The target was a carboxypeptidase regulatory-like domain-containing protein from Pseudomonadota.

Target sequence, possibly a single domain: MAASLCSASFAHTPLCACYGNGDGTVLCEGGFSDGASAAGIAMKVVDGTGNAIVDGKMDSNSEFEFTAPEGPYSVVFEGGEGHQIVIPSTDIAQ

Starting nanobody, numbered sequentially like the target: QVQLVESGGGSVQAGGSLRLSCAASGRTPSIAYFAWFRQAPGKERENVAVIRWIGDRTYYAESVKGRFTISRDNAKNTVYLQMNSLKPEDTAVYYCAATKWYIADFPSDELYQYWGQGTQVTVSS

Structure prediction before any mutation:
């Protein structure tokens, strides 16, 4: 039971989706369930051993773009409040 | 513009089984979650089951646990709802729904972006 997370009308749940642009780059978009912007939210791309390859943040349009690394990687959306979204490269359509 | 098409609905006597299918098609980004919802006459639509596409995480409403199973076929972009030990209370229009959004747990109902047209399930006593 997550009563401390709920004002039911105003849940502040991080959202992230990523997809390939078809040219070797990946675009991620973010937001929050209450409509808040994800601008400035920290983003990382980590390799299969956990090393950060890209360390950045969502832009003013709540987007984050990077060149897909060779091999396995994950995109990490650092949503704050102890909420982190991890999207493995196997979930990202080229 | 994901298109979801349900099939497998129908009439069955109490204690029987039905299997619903939801085929996803169209140009899509990755879909993170699929869900089944149902709406009985005079009642609000309710979430029945959810599956996260990768990792096989599932959720079931308490009223269907142990009787219903959500599953997927990655190659066909299809989600199934196996419904066993059906009761008259399971009578409803069943809807398939999906969202592209990853979240830390399971999506709240308002986050589902794509919906099928529904398939009727009728369970007679």
């Amino acid at each position: 039971m997550a009563a401390s997370l709920c004002s039911a009308s105003f849940a502040h749940t991080p959202l992230c989706a990523c997809y390939g642009n078809g040219d070797g780059t990946v675009l991620c978009e973010g937001g929050f369930s209450d409509g808040a912007s994800a601008a400035g939210i920290a983003m990382k791309v980590v390799d299969g051993t956990g090393n950060a390859i890209v360390d950045g943040k969502m832009d003013s349009n709540s987007e984050f773009e990077f060149t897909a690394p060779e091999g396995p990687y994950s995109v990490v959306f650092e949503g704050g409040e102890g909420h982190q979204i991890v999207i493995p490269s196997t979930d990202i359509a080229q | 513009q994901v298109q979801l098409v349900e099939s497998g609905g129908g009439s069955v006597q109490a204690g029987g089984s039905l299997r619903l299918s939801c085929a996803a098609s169209g140009r899509t980004p990755s879909i993170a979650y699929f869900a089944w919802f149902r709406q009985a006459p005079g009642k609000e639509r309710e979430n029945v089951a959810v599956i996260r596409w990768i990792g096989d995480r599932t959720y079931y409403a308490e009223s269907v646990k142990g009787r219903f199973t959500i599953s997927r076929d990655n190659a066909k972009n299809t989600v199934y709802l196996q419904m066993n030990s059906l009761k008259p209370e399971d009578t409803a229009v069943y809807y398939c729904a999906a969202t592209k959004w990853y979240i830390a747990d399971f999506p709240s109902d308002e986050l589902y972006q794509y919906w099928g047209q529904g398939t009727q399930v009728t369970v007679s006593s």

All structures and outcomes reported here are model predictions and have not been measured.

## Step 1: Y102H+L111V

Y102H+L111V, in the binder's CDR3, increased predicted affinity and became the running best. His102 kept the tyrosine's backbone hydrogen bond to target Cys16, its hydrogen bond to Asp91 and its contact with Ile87, but no longer lay against Asp91. Val111, like the leucine, rested on target Leu15. Binder Arg52 gained a salt bridge to Asp91, which may explain the benefit, although neither replacement was isolated.

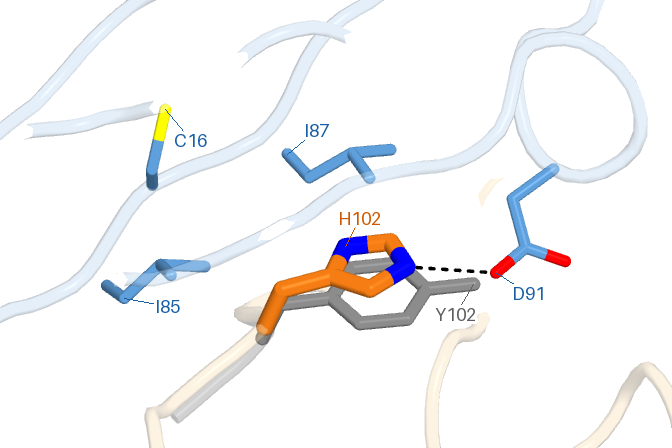
Y102H, with the old side chain gray, the new one orange, and target Cys16, Ile85, Ile87 and Asp91 blue. Throughout, dashed lines are the polar contacts of just the one model drawn; the text goes by what most predictions agree on, which may be fewer bonds.

## Step 2: P29K+W101S

Predicted affinity fell sharply with P29K+W101S, and the model could not place the binder reliably. Pro29 in CDR1 had only grazed target Ala93, whereas Trp101 in CDR3 had covered target Leu15, Cys16, Ala17 and Glu29. Losing that broad ring was the likelier cause.

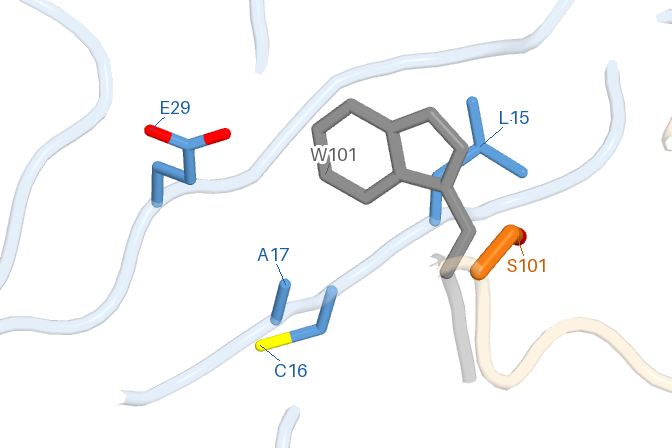
W101S, laid onto the earlier pose, with target Leu15, Cys16, Ala17 and Glu29.

## Step 3: H102F

H102F left predicted affinity essentially unchanged and was not kept. Phenylalanine preserved the contacts with target Cys16 and Ile87 and lay against Asp91 instead of hydrogen bonding to it. The added packing apparently offset the lost bond.

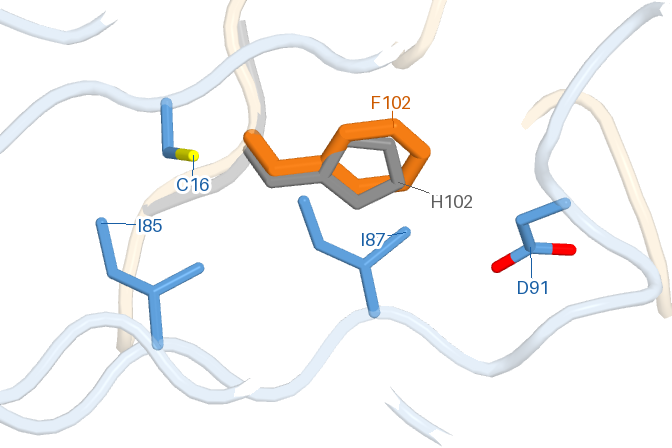
H102F with target Cys16, Ile85, Ile87 and Asp91.

## Step 4: R52Y+H102L

R52Y+H102L was expected to hurt binding severely. In CDR2, Tyr52 touched target Asp91 without the arginine's salt bridge, and Leu102 retained Cys16 and Ile87 but lost the hydrogen bond to Asp91. Binder Ile54 shifted from Asp91 to Ala93, and Ile103 left target Thr13. A new salt bridge from binder Arg57 to Asp91 evidently did not compensate.

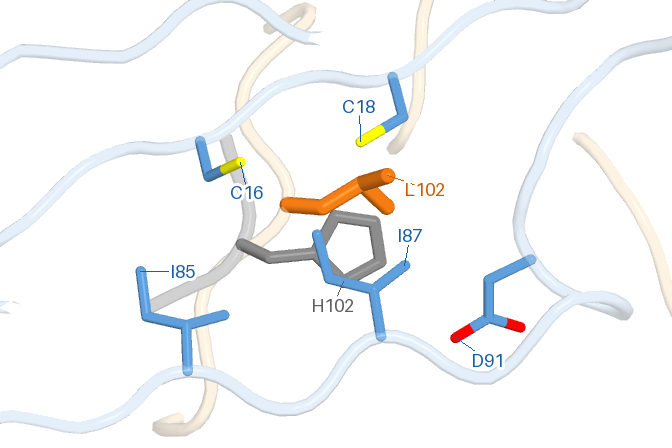
H102L with target Cys16, Cys18, Ile85, Ile87 and Asp91.

## Step 5: I103Y

I103Y decreased predicted affinity. The CDR3 isoleucine had sat against target Thr13, while tyrosine only skimmed Thr13, Pro14, Leu15 and Ile85. Binder His102 lost its hydrogen bond to Asp91, although Ser30 and Arg52 gained packing with target Tyr19 and Asp91, respectively. The bulky ring may have disturbed the loop's fit.

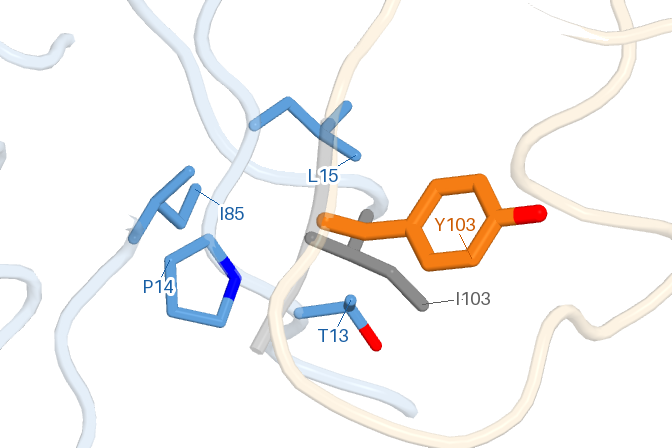
I103Y with target Thr13, Pro14, Leu15 and Ile85.

## Step 6: R52I+I54S+I103M+E110Q

R52I+I54S+I103M+E110Q made little difference to predicted affinity, so the running best stood. Target Asp91 lost its salt bridge to binder position 52 and its hydrogen bond to His102, but gained a hydrogen bond from Ser54. Met103 contacted target Leu15 instead of Thr13, and position 110 remained peripheral. Gains and losses may have cancelled.

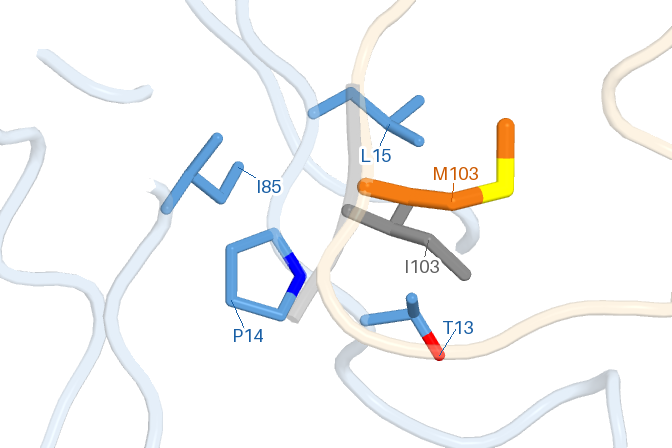
I103M with target Thr13, Pro14, Leu15 and Ile85.

## Step 7: I103V

I103V was expected to help binding and was carried forward. Valine gave up the isoleucine's firmer contact with target Thr13 and only brushed Thr13, Pro14, Leu15 and Ile85. The contacts did not explain the gain, though a shorter hydrophobic side chain might let CDR3 settle more easily.

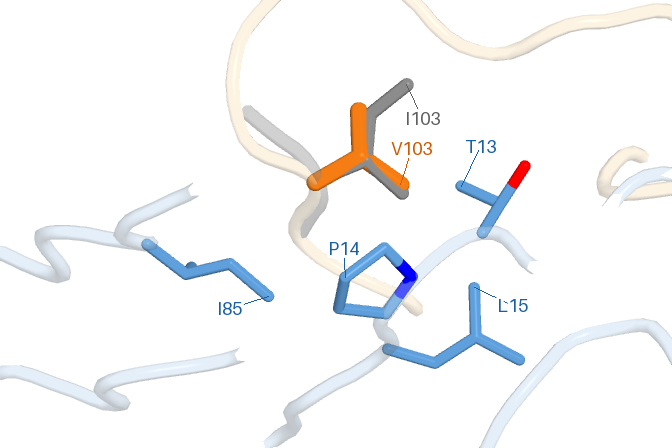
I103V with target Thr13, Pro14, Leu15 and Ile85.

## Step 8: R52V+I54V+K100R+H102F

Predicted affinity rose with R52V+I54V+K100R+H102F, which became the running best. Val52 and Phe102 lay against target Asp91 in place of a salt bridge and a hydrogen bond, while binder Arg57 took over the charge pairing. Val54 contacted Asp91, Ile92 and Ala93, where isoleucine had met Thr90 and Asp91. Arg100 kept the lysine's salt bridge to target Glu29 but not its contacts with Ala17 and Tyr19.

Compact hydrophobic packing around Asp91, with its charge still satisfied, plausibly helped. No single replacement could be credited, and H102F alone had been neutral.

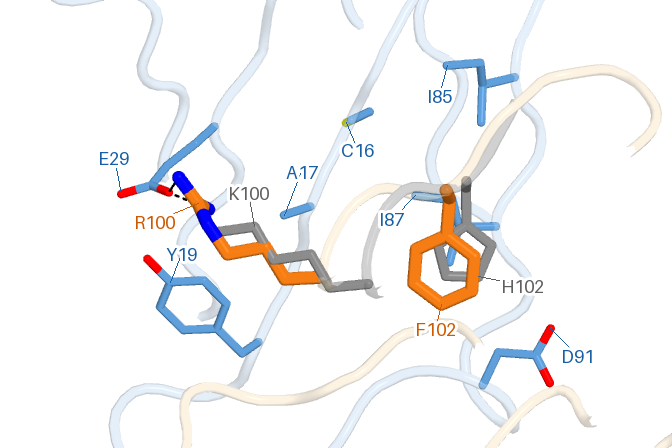
H102F+K100R with target Cys16, Ala17, Tyr19, Glu29, Ile87 and Asp91.

## Step 9: G55Y

G55Y lowered predicted affinity. The CDR2 glycine had lightly touched target Thr90 and Asp91, but tyrosine found no stable partner. Binder Val54 lost target Ile92, while Glu110 gained a hydrogen bond to Thr13. Glycine may permit a loop shape that larger residues resist.

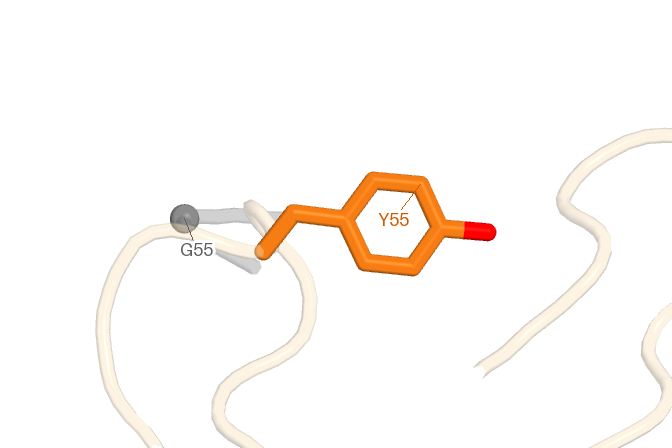
G55Y, with the old binder laid onto the new pose and no target residue near enough to draw.

## Step 10: S30A+V54T+G55S+F102M

A large decrease in predicted affinity followed S30A+V54T+G55S+F102M. Ala30 loosened the serine's contact with target Tyr19. Thr54 lost Ile92 but hydrogen bonded to the backbone of Thr90 and Asp91, and Ser55 also bonded to Asp91. Met102 kept the phenylalanine's partners. The contacts left the size of the loss unexplained, although the new bonds may not have repaid the cost of shedding water.

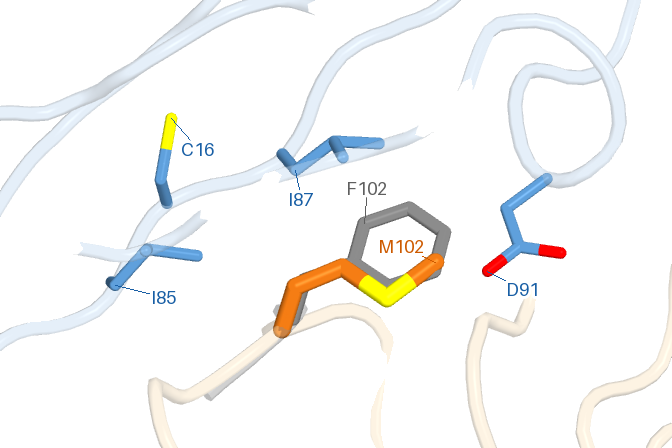
F102M with target Cys16, Ile85, Ile87 and Asp91.

## Step 11: S30M+V54M+G55N+V111F

S30M+V54M+G55N+V111F was expected to hurt binding greatly. Met30 added target Ala93, Asn55 hydrogen bonded to Asp91, and Phe111 extended beyond Leu15 to Thr13 and Ser33. However, Met54 lost target Ile92, and Trp101 lost target Gly30. The larger side chains may together have shifted the binder from its better fit.

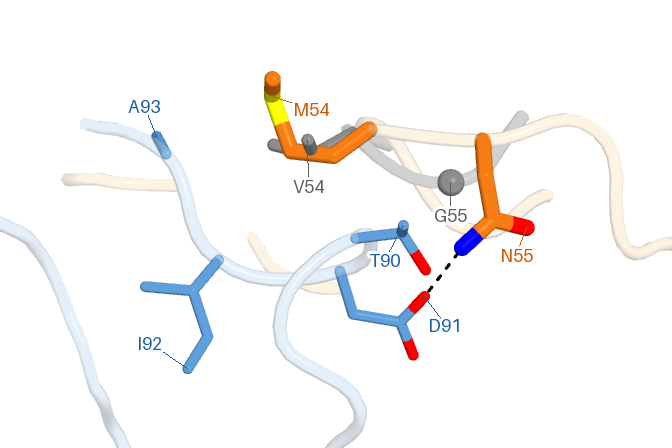
V54M+G55N with target Thr90, Asp91, Ile92 and Ala93.

## Step 12: A104L

With A104L, predicted affinity decreased. The CDR3 alanine had grazed target Gln84 and Ile85, whereas leucine pressed against His83 and Gln84, and binder Val103 gained contact with target Leu15. The added contacts did not account for the loss, but bulk beside these polar residues may be unfavorable.

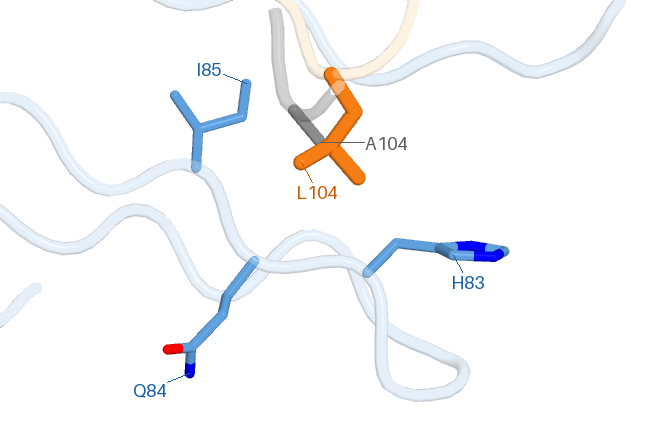
A104L with target His83, Gln84 and Ile85.

## Step 13: W101V+F102Y

W101V+F102Y reduced predicted affinity drastically and left the binding orientation uncertain. Tyrosine had been accommodated at binder position 102 in the starting design. The likelier cause was therefore valine, which is too small to span the tryptophan's site on target Leu15, Cys16, Ala17, Glu29 and Gly30.

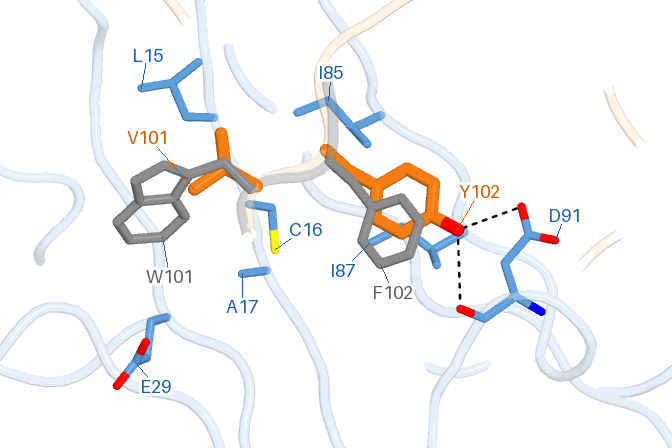
W101V+F102Y with target Leu15, Cys16, Ala17, Glu29, Ile87 and Asp91.

## Step 14: S30N+G55F+V103L+V111D

Predicted affinity dropped steeply with S30N+G55F+V103L+V111D. Asn30 kept target Tyr19, Phe55 reached Thr90 and Leu103 met Leu15. Asp111, however, lost the valine's contact with Leu15, and Trp101 lost target Gly30. A charge probably suited the hydrophobic Leu15 site poorly, though the other replacements may have contributed.

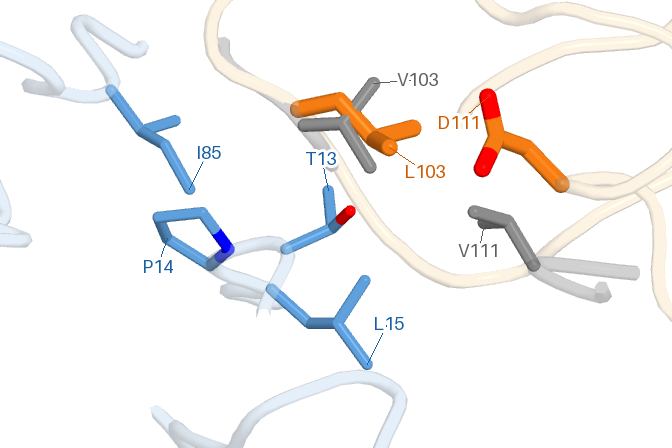
V103L+V111D with target Thr13, Pro14, Leu15 and Ile85.

## Step 15: V54A+R100Y+W101E+E110R

V54A+R100Y+W101E+E110R was expected to hurt binding badly, and no dependable complex emerged. The replacements removed the tryptophan ring, the positive charge paired with target Glu29, and the valine beside Asp91, Ile92 and Ala93. Position 110 had only grazed target Thr13. Glu101 might also have repelled Glu29, but the causes could not be separated.

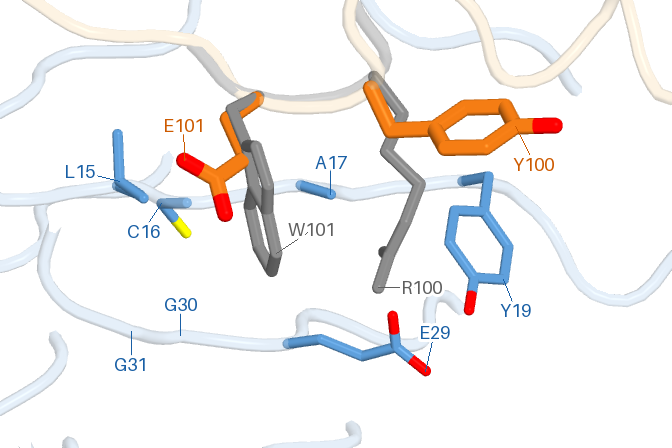
R100Y+W101E, laid onto the earlier pose, with target Leu15, Cys16, Ala17, Tyr19, Glu29 and Gly30.

## Step 16: W101Y+V103D

W101Y+V103D caused a large fall in predicted affinity. Tyr101 still covered target Leu15, Cys16 and Ala17 but no longer reached Glu29 or Gly30. Asp103 lost the valine's light contacts with Thr13 and Leu15 and brought a charge near the nonpolar Pro14 and Ile85. Either change could have been costly.

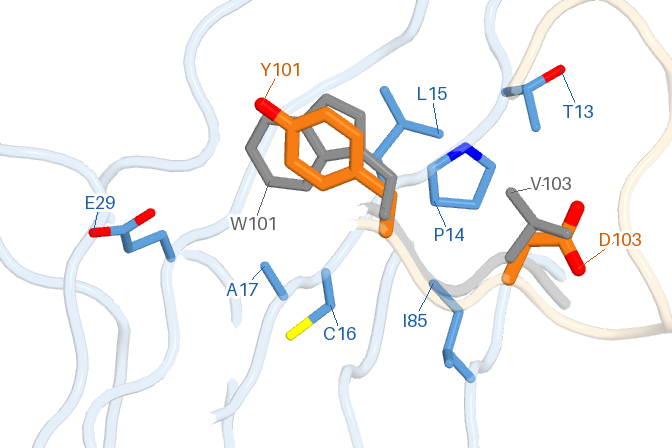
W101Y+V103D with target Thr13, Pro14, Leu15, Cys16, Ala17, Glu29 and Ile85.

## The final design

The best design overall came from step 8 and differed from the start by R52V+I54V+K100R+Y102F+I103V+L111V. Its predicted affinity was far higher, and its interface was modelled with confidence.

Final sequence: QVQLVESGGGSVQAGGSLRLSCAASGRTPSIAYFAWFRQAPGKERENVAVIVWVGDRTYYAESVKGRFTISRDNAKNTVYLQMNSLKPEDTAVYYCAATRWFVADFPSDEVYQYWGQGTQVTVSS

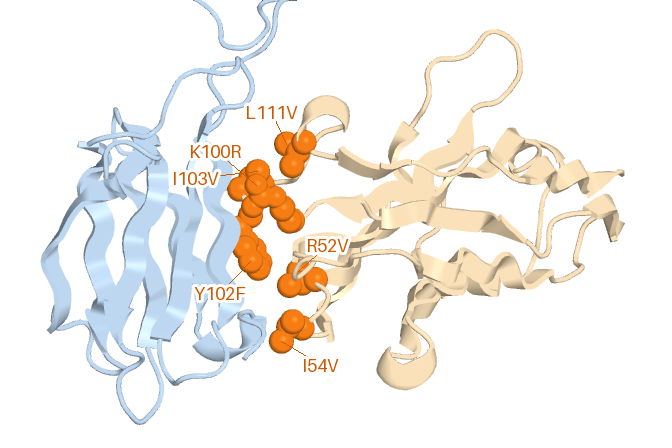
The final complex, with the target pale blue, the binder pale orange and the side chains that differ from the start as orange spheres.

## What the predictions favored

The predictions favored a CDR3 anchored by Trp101 across target Leu15, Cys16, Ala17, Glu29 and Gly30. Every variant lacking this tryptophan fared far worse, although each carried other replacements. Beside it, the better designs had a positive side chain at binder position 100 facing target Glu29, and phenylalanine or histidine at 102 against Ile87, with a backbone bond to Cys16.

Around target Asp91, the favored arrangement combined valines at binder positions 52 and 54 with a salt bridge from Arg57. Binder Ser30 rested on target Tyr19, and compact valines at 103 and 111 suited the surface near target Leu15.

The predictions argued against tyrosine at binder position 55 or 103 and leucine at 104, favoring glycine, valine and alanine, respectively. Less directly, they disfavored acidic residues at 101, 103 and 111. Extra contacts or hydrogen bonds did not reliably increase predicted affinity.